# A minibinder for a nematode COX assembly protein, side chain by side chain

The target was a mitochondrial COX assembly protein from Strongyloidea, a group of nematodes. The sequence used may represent just one domain.

Target sequence: MMCLGDPDDRTLRRIEADVIIPNRMNAQIEKVECNESYLDLVRCMRERGGVKGLRQCKPELAIFNRCKYIKFNDTDFRERMTEEYLKERSEARRTGKTTRERKLEQYREWKKEHESSS

Its binding site was mostly helical, with a hydrophobic stretch bordered by charged side chains. A 78-residue minibinder lay against it using its third and fourth helices.

Starting binder: MSLEELADRVLDAVSDNSLSDDEKKRKIKKWVEEYRKENRKMSDDEIDEFAEYAVDFISQLGSPESAKFIIIEIFKSQ

On binder helix 3, F50, Y53 and F57 formed an aromatic row across target M45, V51, L54, R55 and L61. On helix 4, S66, F69, I70 and I74 covered a strip running from target E30 and Y38 to V51 and L54. Binder E49 and E73 made salt bridges with target R55 and R46, respectively.

All structures and binding outcomes here were computed, not measured. At each step, a script made substitutions in the best design so far, called the parent.

## Helix 3 and the binder's C terminus

Step 1 made Q60E, and the variant was predicted to bind about as well as its parent. Glutamine had rested against target L61. Glutamate kept that contact and added a salt bridge to target K58 and a backbone hydrogen bond to N65. The charges were complementary, but the new contacts brought no clear benefit, and Q60 stayed.

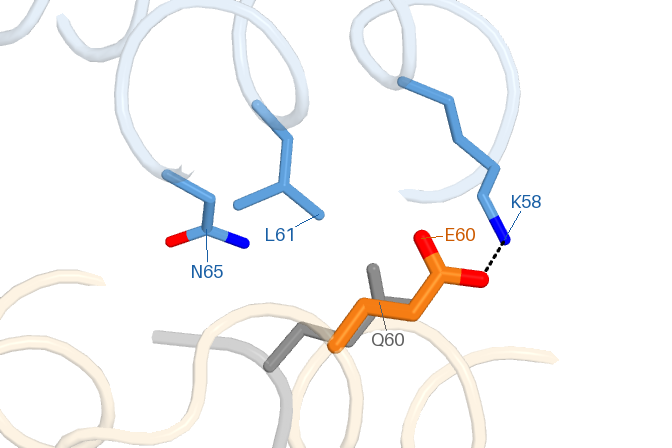
Q60E, with the old side chain in gray, the new one in orange, and target K58, L61 and N65 in blue. Throughout, dashed lines are the polar contacts of just the one model drawn; only those that persist from model to model count as bonds in the text.

With S77H and Q78I in step 2, modelled binding stayed roughly level. S77 had only skimmed target R46, G49 and G50, whereas histidine settled against G49. Isoleucine leaned on target G50 but could not make the hydrogen bond that Q78 had offered the backbone of target V51. Gains and losses may have cancelled, and neither substitution was kept.

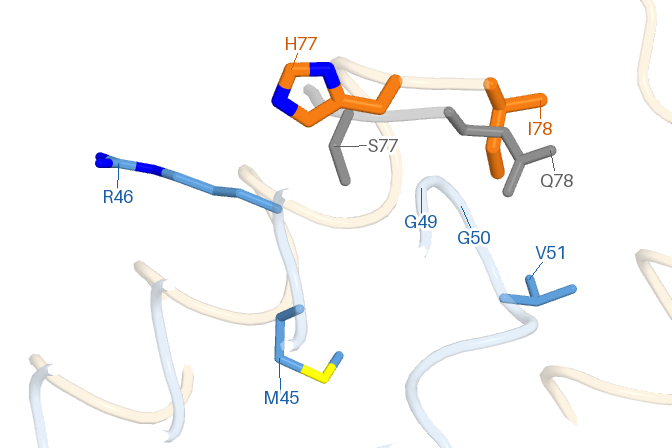
S77H and Q78I beside target M45, R46, G49, G50 and V51.

Step 3 tried Q78S, with little change in predicted affinity. The short serine gave up the hydrogen bond and only grazed target G50 and V51. Like the previous step, this suggested that the bond at the binder's tip contributed little. The parent was unchanged.

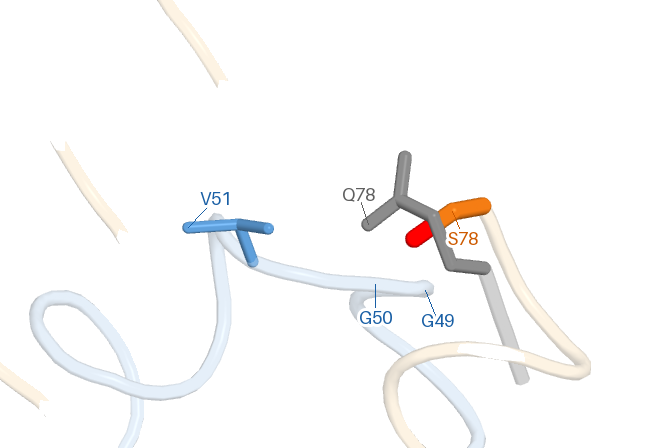
Q78S near target G49, G50 and V51.

## The aromatic row and its neighbours

In step 4, the A54G variant gained predicted affinity and became the parent. Both alanine and glycine made only glancing contact with target L54, so the contacts did not explain the gain. Glycine usually destabilizes a helix, but removing a methyl group here may have given the neighbouring rings room to settle.

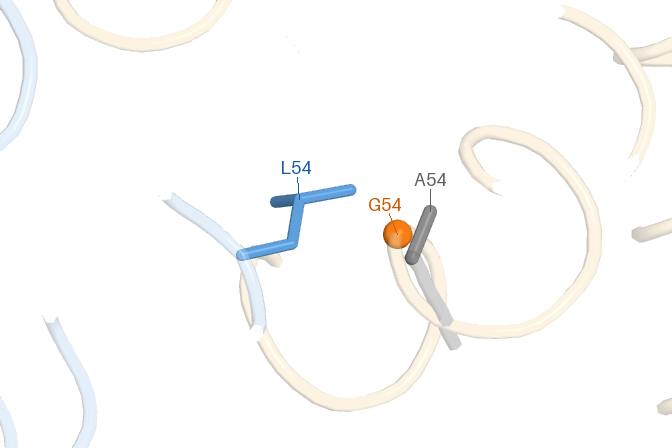
A54G opposite target L54.

Step 5 combined F50L and S63V, and the variant was predicted to bind far worse than the parent. F50 had covered target V51, while the loop residue S63 had hydrogen-bonded to target E30 through both backbone and side chain. The variant could not be placed reliably on the target and was dropped. Losing the ring, the hydroxyl or both could have been responsible.

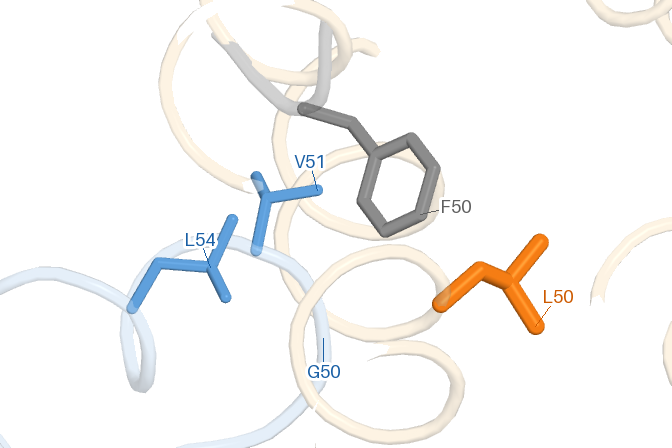
F50L, with the variant laid onto the parent's pose, near target G50, V51 and L54.

Given F57Y in step 6, modelled binding fell sharply. Phenylalanine had sat among target M45, L54 and L61, an oily setting. Tyrosine adds only a hydroxyl, but burying that polar group may have been costly. The variant's binding geometry was too uncertain to confirm this, and F57 stayed.

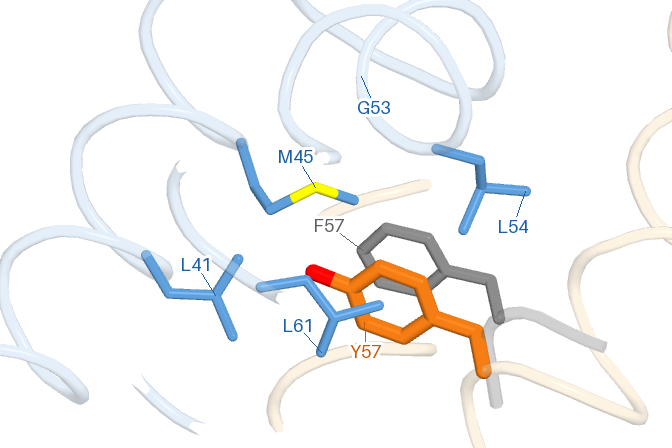
F57Y among target L41, M45, G53, L54 and L61.

## The connecting loop and the length of helix 3

Step 7 paired G62L with F69L, giving a loss in predicted affinity. In the binder's loop, glycine had scarcely reached target N26, E30 and K68. Leucine contacted all three plus I29, and its backbone hydrogen-bonded to E30. On helix 4, however, F69's contact with target V42 gave way to a leucine that merely brushed Y38. That loss, or reduced loop flexibility, may have outweighed the added contacts. The pair was discarded.

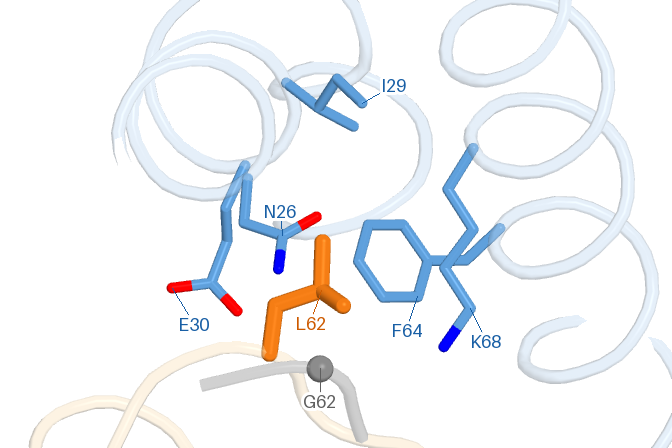
G62L beside target N26, I29, E30, F64 and K68.

In step 8, the variant with E49V and G62H lost predicted affinity. Valine preserved E49's contact with target V51 but not its salt bridge to R55, and histidine, like glycine, hardly engaged the target. Elsewhere, binder L61 met target L61 and F64, while binder S63, S66 and Q78 lost hydrogen bonds to target E30, Y38 and V51, respectively. The polar losses plausibly dominated, though neither substitution could be singled out. Neither was kept.

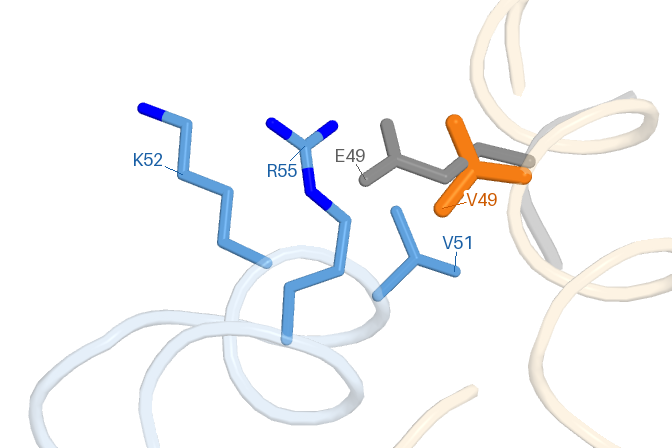
E49V near target V51, K52 and R55.

Step 9 introduced E49N and F57L, and the variant was expected to bind far worse than the parent. Asparagine removed the charge that had paired with target R55, and leucine removed the ring lying against target M45, L54 and L61. No dependable arrangement of the complex emerged, so the new contacts were unknown. The parent stood.

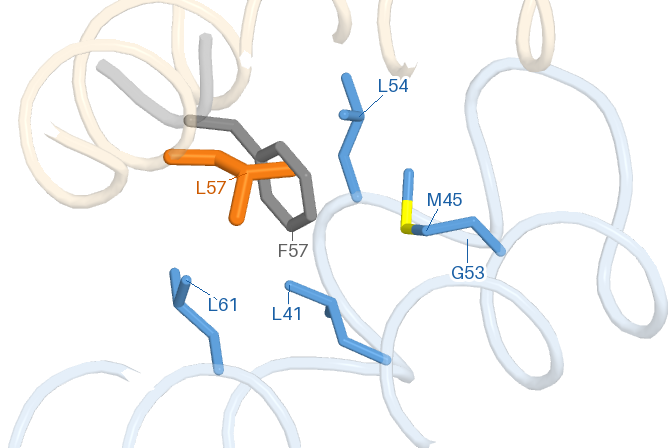
F57L among target L41, M45, G53, L54 and L61.

With E49D in step 10, computed binding held about level. Aspartate, one carbon shorter, lost the contact with target V51 but kept the salt bridge to R55. This hinted that charge mattered more than length, although both neutral replacements had come with a second substitution. E49 was retained.

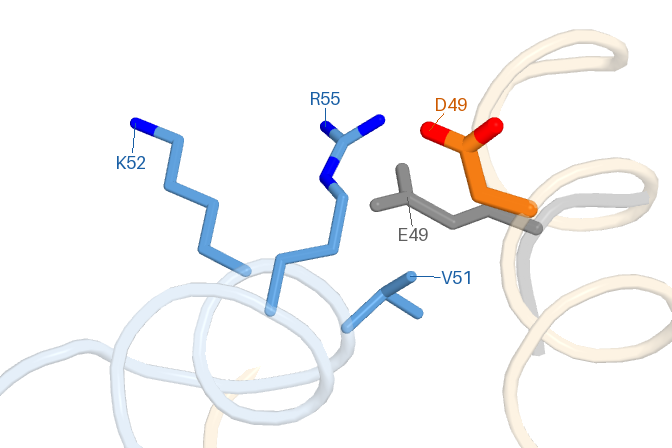
E49D near target V51, K52 and R55.

## The patches around target Y38 and K58

Step 11 made S66L and F69E on helix 4, for a gain in predicted affinity. Serine had touched and hydrogen-bonded to target Y38, whereas leucine spread across target E30, Y38 and F64. At binder position 69, glutamate traded phenylalanine's contact with target V42 for a hydrogen bond to Y38. Binder I70 also reached Y38, while Q78 lost touch with target G50.

The pair seemed complementary, with one residue covering the tyrosine and the other taking over as its polar partner. Neither was tried alone, and both entered the parent.

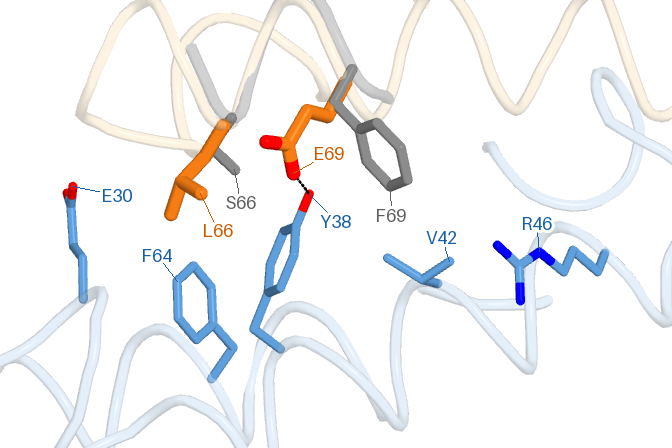
S66L and F69E with target E30, Y38, V42, R46 and F64.

In step 12, the variant with Y53E and F57Y lost a great deal of predicted affinity. Y53 had lain across target L54 and R55, while glutamate kept L54 and formed a salt bridge with target K58. Y57 retained phenylalanine's hydrophobic partners and hydrogen-bonded to the backbone of target C57. Helix 4 gained contacts with target M45 and G50 but lost some with E30, Y38 and V51. The new polar bonds apparently could not pay for removing one ring and adding a hydroxyl to another, and the pair was rejected.

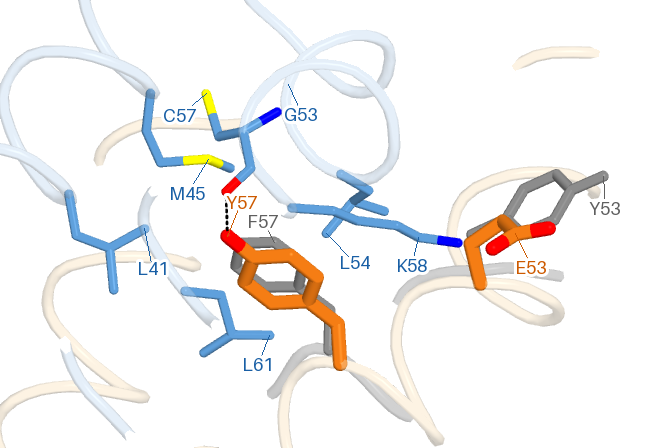
Y53E and F57Y with target L41, M45, G53, L54, C57, K58 and L61.

Step 13 tried E69M and I70N, and the variant was predicted to bind worse than its parent. Methionine lost E69's hydrogen bond to target Y38 and found no lasting partner. Asparagine supplied a hydrogen bond to Y38, but at the expense of isoleucine's nonpolar contacts with target Y38 and L41. A hydrogen bond seemed a poor replacement for that hydrophobic cover, though the two effects could not be separated. E69 and I70 stayed.

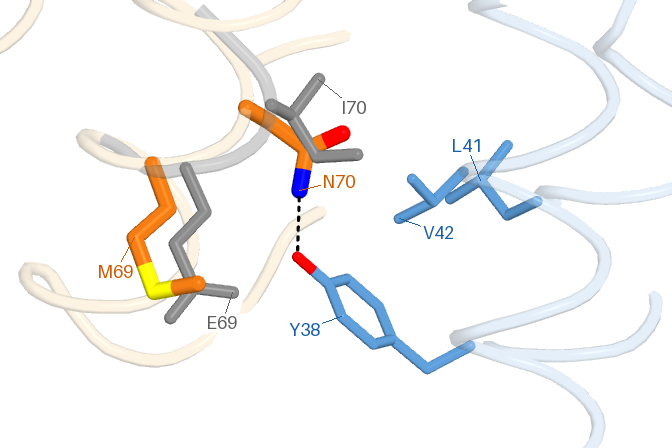
E69M and I70N beside target Y38, L41 and V42.

Step 14 made Q60E on the current parent, and modelled binding rose. Glutamine already touched target L61 and made a backbone hydrogen bond to N65. Glutamate kept both and added the salt bridge to target K58. Binder E46 also reached target V51, and binder L61 met target L61 and F64, while Q78 let go of V51.

The substitution was carried forward. It had been neutral in step 1, so its value appeared to depend on the substitutions adopted in between.

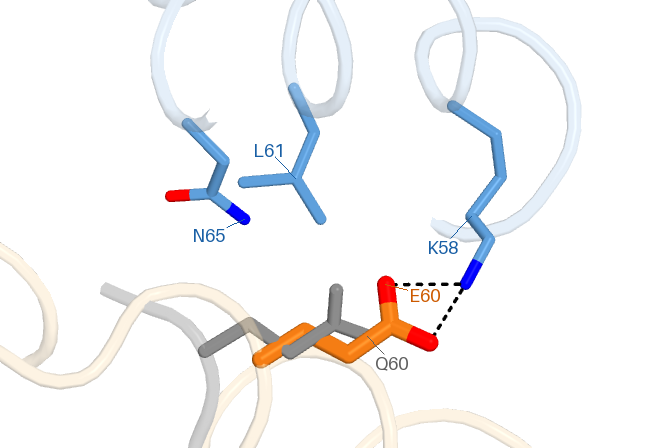
Q60E with target K58, L61 and N65.

## Facing target L54 and R46

Step 15 combined G54Y and E73D, with a large loss in predicted affinity. Tyrosine pressed against target L54, which glycine had hardly reached. Aspartate preserved E73's contact and salt bridge with target R46, while binder E46 lost target V51. These modest changes did not account for so large a drop. Crowding at binder position 54 would fit the earlier preference for glycine over alanine, but the shorter acid may also have contributed. Both were dropped.

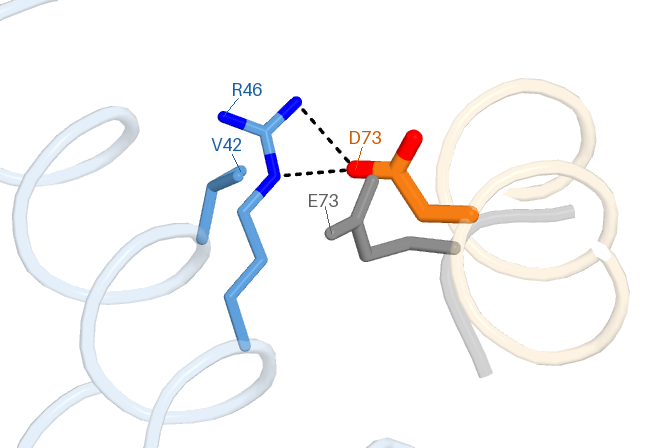
E73D beside target V42 and R46.

In step 16, the F57I variant lost much of its predicted affinity. The ring had reached target L41, M45, L54 and L61, whereas isoleucine reached only the last two. Binder E60 also lost its bonds to target K58 and N65. Hydrophobicity alone was apparently insufficient without phenylalanine's reach and flat shape, and F57 remained.

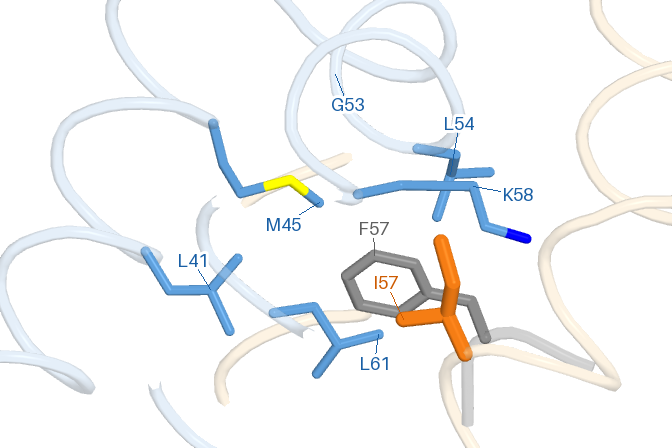
F57I among target L41, M45, G53, L54, K58 and L61.

Step 17 made F50M and Y53W, and the variant was expected to bind worse than the parent. Methionine still met target V51, and tryptophan still lay over target L54 and R55. The unchanged partners offered no explanation, although a more flexible chain or a larger ring may have fitted them less well. The pair was set aside.

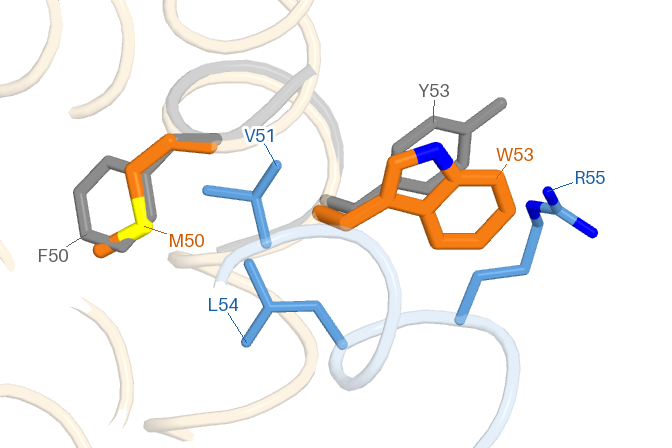
F50M and Y53W against target V51, L54 and R55.

## Helix 2 and the following loop

With I28V and K41G in step 18, predicted binding rose, and both were kept. Neither position, in binder helix 2 and the loop after it, had a persistent target contact before or after. However, neighbouring binder M42 now rested against target V51. Glycine may have let the loop bring that methionine closer, or valine may have altered the binder's internal packing. Their contributions were not separated.

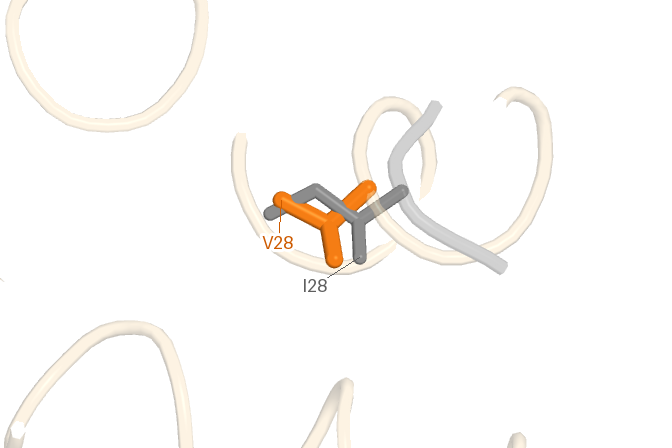
I28V in the binder, with no target residue close enough to be drawn.

## The whole interface

The step 18 design was the best overall, carrying I28V, K41G, A54G, Q60E, S66L and F69E. It was predicted to bind far better than the starting binder, and its interface was modelled with confidence.

Final binder: MSLEELADRVLDAVSDNSLSDDEKKRKVKKWVEEYRKENRGMSDDEIDEFAEYGVDFISELGSPELAKEIIIEIFKSQ

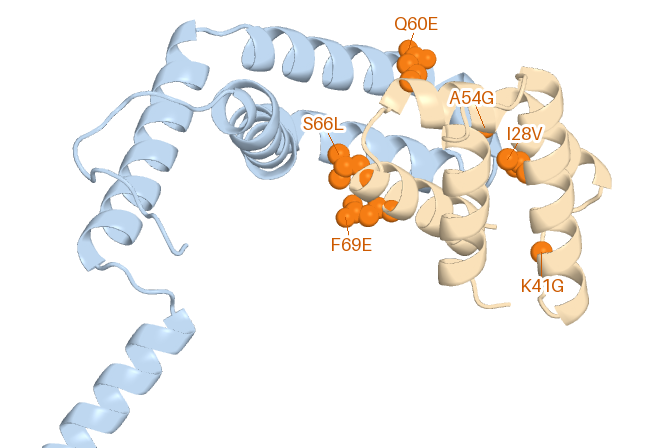
The final complex, with the target in pale blue, the binder in pale orange and side chains that differ from the start as orange spheres.

The predictions favored a hydrophobic centre built on binder F57, set against target M45, L54 and L61. Binder F50, Y53 and I74 extended that surface over target V51 and L54, with M42 joining at V51, and glycine fared best at binder position 54. Around target Y38, the favored combination was nonpolar cover from binder L66 and I70 plus a hydrogen bond from E69.

At the rim, the predictions favored acids at binder positions 49 and 60, facing target R55 and K58. Binder E73 made a similar pairing with target R46, and S63 hydrogen-bonded to target E30. Binder position 49 accepted either acid, and positions 77 and 78 tolerated the changes tried.

The clearest thing to avoid was replacing F57, since every variant with tyrosine, leucine or isoleucine there was predicted to bind far worse. Paired substitutions also argued, less directly, against bulk at binder positions 54 and 62, a neutral residue at 49, a polar one at 70, and exchanging the rings at 50 and 53.